Shaping a minibinder against a Streptosporangium chromate reductase

The binder covers a patch of Streptosporangium chromate reductase made of a helix, an adjacent strand and nearby loops. This surface mixes aromatic and aliphatic side chains with glycines and charged residues. The minibinder, 67 residues long, meets it with two helices.

Target sequence: MKIIGIAGGLRSGAYVRRLLKAASRELPATTELTIWEGLDRVPPLTDGTLPRAVDELCHALAGADGMLITAPGHSSLPAQLGYALDWVASRRAGAVLVGKPVGLVTACSRPHEATWTQIQLGRALGAAGAVVYGTEVVVSPAPSHFDADGRLTDPTCRARIRHVLEEIASRVPARSGADTALSHT

Starting binder sequence: MLTEEEREEYEKSLEDLKKFLIQLKEEFKRELEKNGGNIPEKALHTYIFMYKLAARQIKSLEKKLKQ

Co-folded model of the target and the binder:
């Protein structure tokens, strides 16, 4: 299984990038994660041709089985993440997210802080045709949330991330994928 | 253990989430009516994703405000 990863932060990108790498350590052994690095180069949607960074993302998504996004759970999503999702939802992008499972992992200092971020991104991803699975993880910028190998130290956080990854994997078709995501527990 | 500031923030968040759920249900009802009761599976999945997320946080906030 091939998954494209996006760290959904520019200035705080080191933290959400650390979270993305920590999430990759929870992947099944048969899953590859490739991080797309072009977020800071994405312009607002226009009527023109796809920007180079967006074209690279769309090509990567077309060859992938799913996507994983890490994002800050408090107020400042980079505008470029919205721009990227707008481009990918446009007809010029070739419907690369339609029916594709997308995991959304939000970092917050308190659980309720991630709710509006997840709603906002879930709505945008759903409009692009994706099947969205999400969780929040309670982390702060403090280094103690990551061990020396870059893994999250809190087993509850790891378990939440594994659940999202399992939902993605269950949606990836070998021949056909039945939608079981509506049975949430 | 809640400070007065934290309590006010949680009460505001709770109110905003309850308003969101009302608006989300109304929005979904309008979509059902426009489509004769036929909603695409992906739109239903997105609705359920947002609904369950908000409902879980409402329950969590209500528990914290009770102490």

All structures and binding outcomes here are computed predictions, not measurements.

At the start, binder helix 1 runs past the target's Arg110, His112, Trp116, Ile119 and Arg123. Helix 2 lies along the same target helix and reaches the strand at Val131 to Tyr133. Each candidate carries one or more binder mutations and is compared with the design it is made from, the best so far, called the current lead.

1. What happens when helix 2 takes p.Met50Asp and p.Lys52Leu? The candidate is predicted to bind far more weakly, and the starting design remains the current lead. Binder Met50 rests against the target's Ile119 and Arg123. Aspartate still touches Ile119 and forms a salt bridge with Arg123, but the binder shifts and its Glu27 loses its own bridge to that arginine. Position 52 has no lasting target contact as either residue. A charge in a partly hydrophobic site is a plausible cause, though the two mutations are not tested separately.

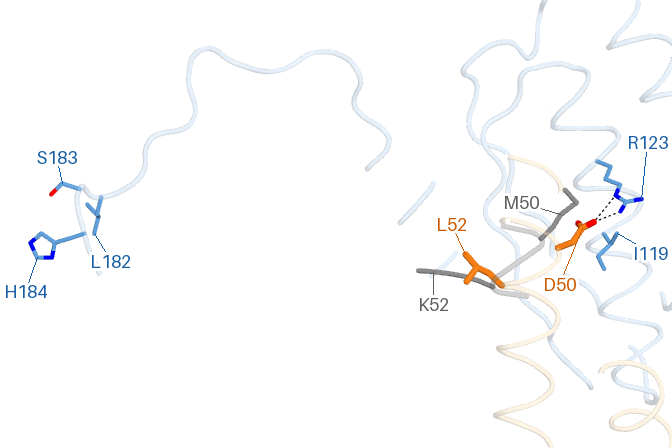
The p.Met50Asp and p.Lys52Leu candidate near target Ile119 and Arg123, with old side chains gray, new ones orange and target residues blue. These views use one predicted model apiece and draw its polar contacts as dashes; the text goes by what most predictions agree on, which may be fewer bonds.

2. How does the binder fare with p.Ser13Asp in helix 1 and p.Leu61Arg in helix 2? It is less likely to bind, by the model, and neither mutation is kept. Binder Ser13 has no steady partner, whereas aspartate hydrogen bonds to the target's Trp116. Arg61 lies against target His112, as the leucine does. The cost of drawing charged groups away from water may outweigh the new bond, but the contacts alone do not explain the decline.

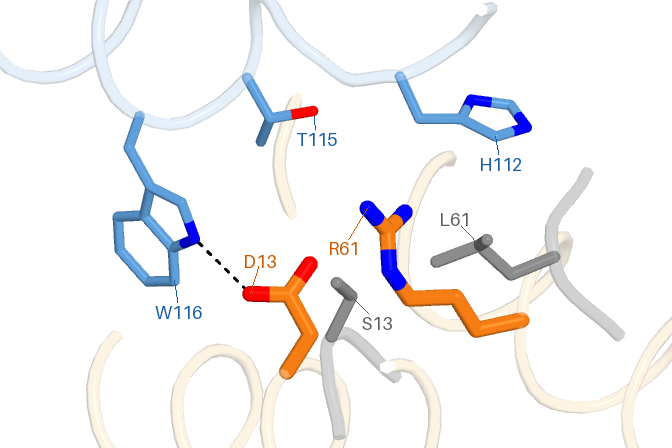
Mutations p.Ser13Asp and p.Leu61Arg with target His112, Thr115 and Trp116.

3. What does p.Phe20Gly do in helix 1? Predicted binding is far weaker, so the phenylalanine stays. Its ring covers the target's Trp116 and Ile119, and with glycine in its place the binder cannot be positioned reliably. Glycine probably both empties a hydrophobic contact and loosens the helix.

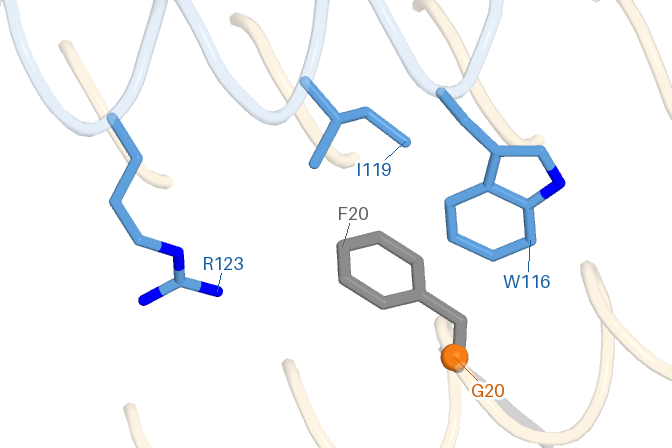
The p.Phe20Gly candidate laid onto the earlier design's pose, with target Trp116, Ile119 and Arg123.

4. What follows from p.Leu17Phe, also in helix 1? This candidate is predicted to bind more tightly and becomes the current lead. Leucine touches only the target's Trp116, while phenylalanine also reaches His112 and Thr115. Elsewhere, binder Glu9 gains a hydrogen bond to target His112, Ser13 settles against the same histidine, and Gln57 meets target Pro111. The broad, flat ring seems to fill the space by the target's histidine and tryptophan more fully than leucine can.

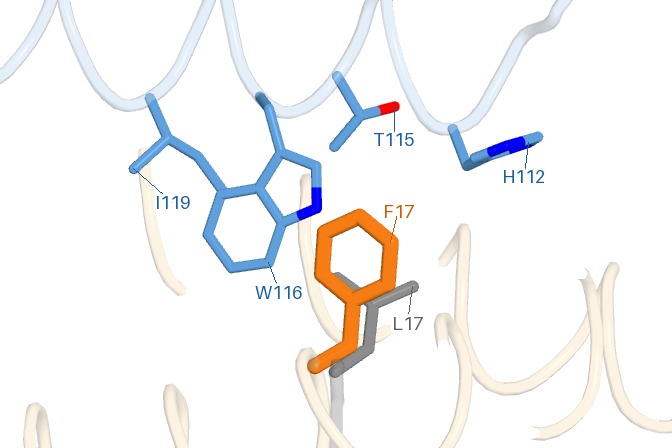
Mutation p.Leu17Phe with target His112, Thr115, Trp116 and Ile119.

5. How does helix 2 respond to p.Leu53Tyr? By the model, the candidate is far less likely to bind, and it is set aside. In the current lead, Leu53 sits against the target's Gln118 and Ile119. Tyrosine yields no trustworthy arrangement of the complex, so its contacts are unknown. Its long, rigid side chain may simply be too large for the site.

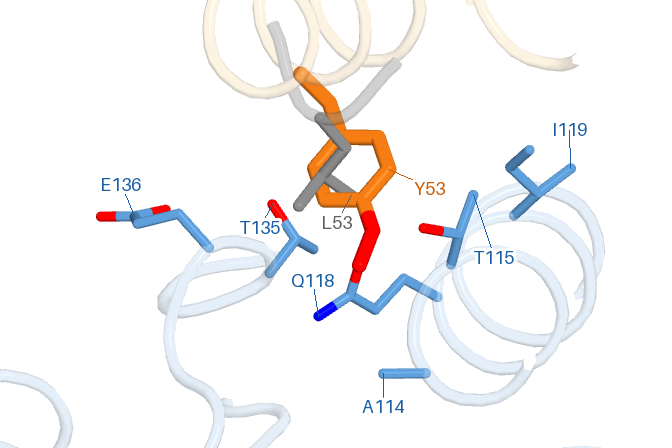
Mutation p.Leu53Tyr with target Thr115, Gln118, Ile119 and Thr135.

6. What comes of pairing p.Glu9Asp with p.Ser13Tyr in helix 1? The model predicts tighter binding, and both join Phe17 in the current lead. Binder Glu9 forms a salt bridge with the target's Arg110 and a hydrogen bond with His112, but also lies near the like charge of target Glu113. The shorter aspartate has no steady contact. Tyr13 lies against His112, as serine does, and adds a hydrogen bond to Arg110. Tyrosine may take over the glutamate's partners while aspartate eases the repulsion, but neither mutation can be credited alone.

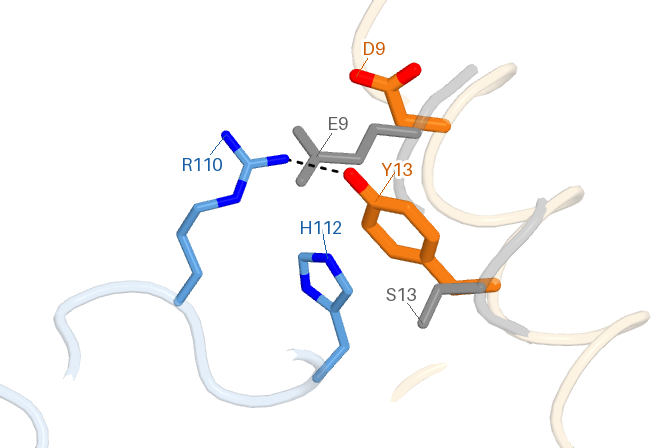
Mutations p.Glu9Asp and p.Ser13Tyr with target Arg110 and His112.

7. Where do p.Gln23Asp in helix 1 and p.Leu53Ala in helix 2 leave the design? It is about as likely to bind, by the model, and the current lead stands. Position 23 makes no regular target contact either way. Alanine only grazes the target's Gln118 and Ile119, on which leucine rests, while binder Phe49 and Arg56 gain packing against target Thr135 and Glu136, respectively. These neighbors may compensate for the smaller side chain.

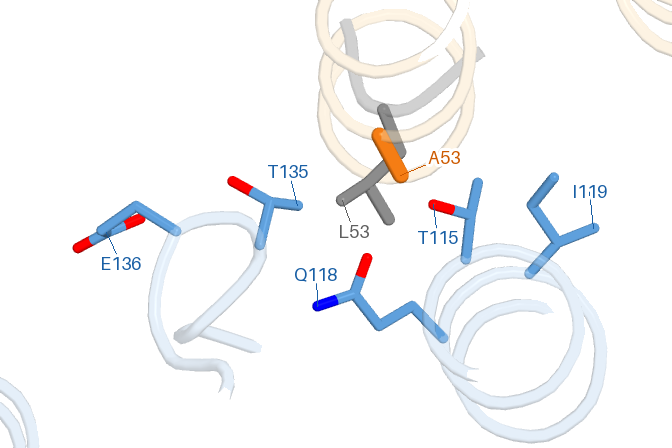
Mutation p.Leu53Ala with target Gln118, Ile119, Thr135 and Glu136.

8. What is the effect of p.Ser60Arg in helix 2? Predicted binding is about the same, and serine is retained. The serine has no stable partner, whereas arginine reaches the target's Pro111. Meanwhile binder Arg56 loses its salt bridge to target Glu136, so the gain and loss may cancel.

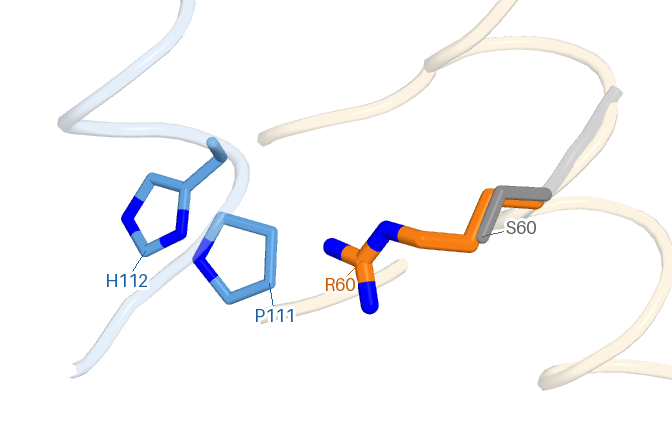
Mutation p.Ser60Arg with target Pro111 and His112.

9. What if p.Leu53Ala comes with p.Lys63Glu, near the end of helix 2? The candidate is predicted to bind about as tightly as the current lead and is not adopted. Neither residue at position 63 engages the target. Ala53 again only brushes the surface, and binder Phe49 and Arg56 again pick up target Thr135 and Glu136. Position 53 appears to tolerate losing bulk much better than gaining it.

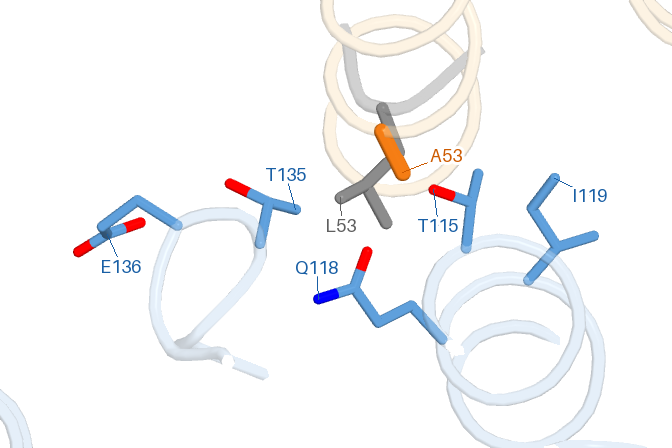
Mutation p.Leu53Ala with target Thr115, Gln118, Ile119 and Thr135.

10. How does p.Gln57Thr in helix 2 compare? It is predicted to bind more weakly, so glutamine stays. Both residues touch and hydrogen bond to the target's Thr115, but threonine contacts His112 in place of Pro111, and the bridge from binder Arg56 to target Glu136 disappears. Threonine is shorter and branched near the backbone, which suits helices poorly and could explain the decline.

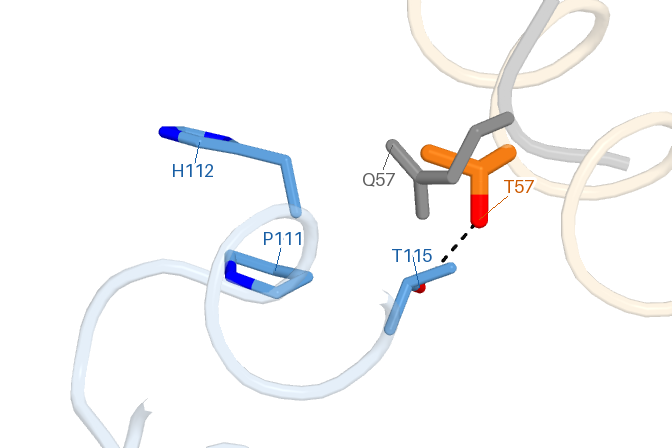
Mutation p.Gln57Thr with target Pro111, His112 and Thr115.

11. And when p.Gln57Thr is combined with p.Ser60Arg? The model finds this candidate less likely to bind than the current lead, and both mutations are dropped. Thr57 makes the same exchange of target Pro111 for His112. Binder Arg60 now forms a salt bridge with target Glu136, and binder Asp9 forms another with target Arg110. The added charge pairs apparently do not make up for the threonine.

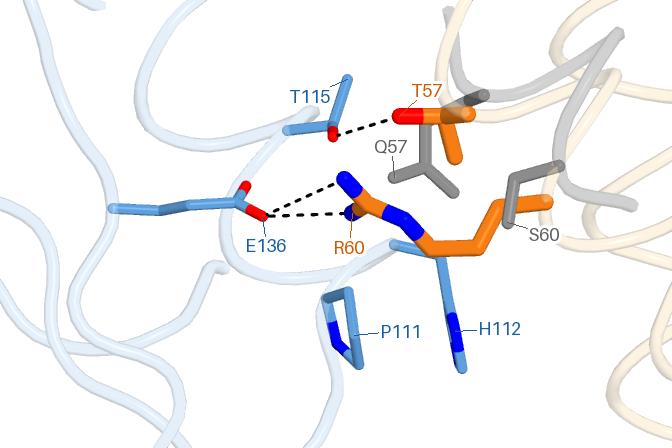
Mutations p.Gln57Thr and p.Ser60Arg with target Pro111, His112, Thr115 and Glu136.

12. What does p.Met50Phe bring to helix 2? Weaker binding is predicted, and methionine is kept. Phenylalanine preserves the contacts with the target's Ile119 and Arg123 and adds Gly122. However, binder Phe49 loses target Gln118, His45 loses target Val131, and Glu41 loses its bridge to target Arg171. The rigid ring may displace its neighbors where flexible methionine fits among them.

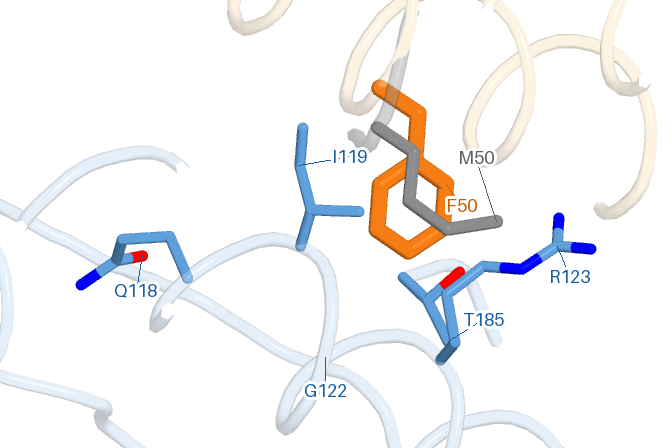
Mutation p.Met50Phe with target Gln118, Ile119, Gly122 and Arg123.

13. How does p.Asp16Ile in helix 1 turn out? The candidate is about equally likely to bind, by the model, and is not carried forward. Isoleucine lies against the target's Trp116, which aspartate only skims. Binder Asp9 and Tyr10 also gain contacts with target His112, but Leu53 parts from target Gln118 and Gln57 from target Pro111. Gains along helix 1 may be offset along helix 2.

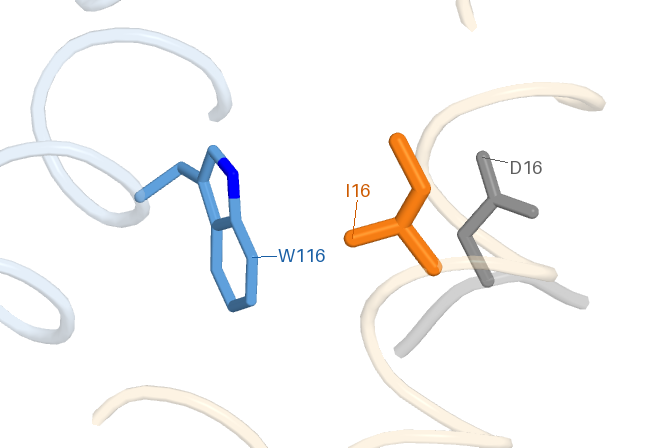
Mutation p.Asp16Ile with target Trp116.

14. What results from p.Lys42Met, early in helix 2? Predicted binding is essentially unchanged, and the current lead holds. Lysine touches the target's Gly129 and Val131, while methionine keeps only Val131, and binder Arg56 loses its bridge to target Glu136. The lysine's charge seems to matter little here, perhaps because its hydrocarbon stem does the packing.

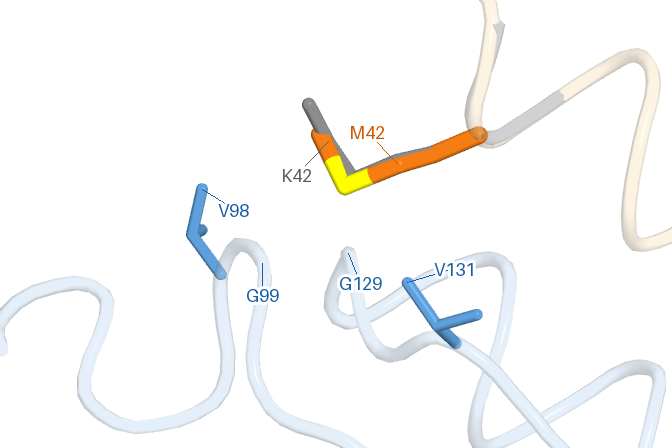
Mutation p.Lys42Met with target Val98, Gly99, Gly129 and Val131.

15. What happens with p.Phe49Asn in the middle of helix 2? The candidate is predicted to bind far more weakly and is discarded. Phe49 spans the target's helix, at Gln118 and Gly122, and its strand, from Val132 to Gly134. Asparagine merely grazes target Thr135, and binder His45 loses both its contact with Val131 and its hydrogen bond to the Val132 backbone. The target's glycines probably leave a hollow that a ring fills and a small polar amide cannot.

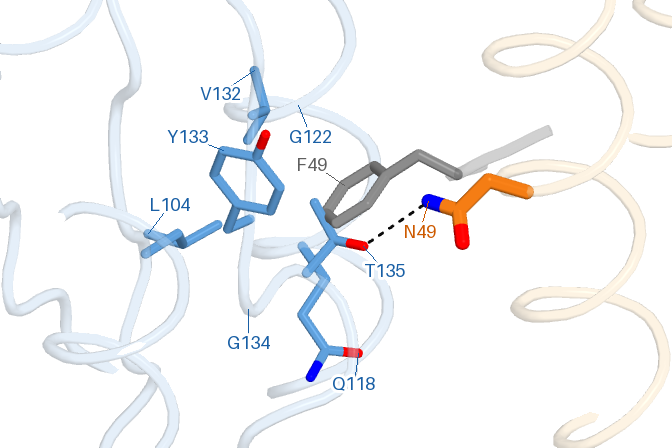
Mutation p.Phe49Asn with target Gln118, Gly122, Val132, Tyr133, Gly134 and Thr135.

The best design overall is candidate 6, carrying p.Glu9Asp, p.Ser13Tyr and p.Leu17Phe. It is predicted to bind far more tightly than the starting design, and its interface is modeled with confidence.

Final binder sequence: MLTEEEREDYEKYLEDFKKFLIQLKEEFKRELEKNGGNIPEKALHTYIFMYKLAARQIKSLEKKLKQ

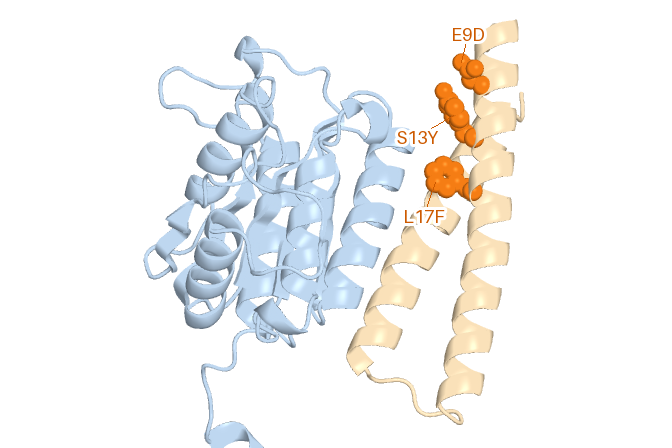
The whole final complex, with the target pale blue, the binder pale orange and side chains that differ from the start as orange spheres.

For this target, the predictions favor an interface built on aromatic rings. Binder Phe17 and Phe20 cover the target helix from His112 to Ile119, and Phe49 spans helix and strand. Around them, the favored binder has a flexible hydrophobic methionine at 50, leucine or the smaller alanine at 53, and glutamine at 57. Tyrosine at 13, reaching target Arg110, is favored together with aspartate at 9. Binder His45 bonds to the target strand's backbone and Glu27 pairs with target Arg123, though neither is tested by mutation.

The predictions disfavor removing the ring at 20 or 49, introducing one at 50 or 53, and placing threonine at 57. Aspartate at 50 is also suspect, although it appears only alongside another mutation. Extra contacts from positions 16 and 60 bring no clear predicted gain, and salt bridges to the target's Glu136 and Arg171 can each be lost with little effect, so the fit of the central side chains appears to count for more than added charge pairs.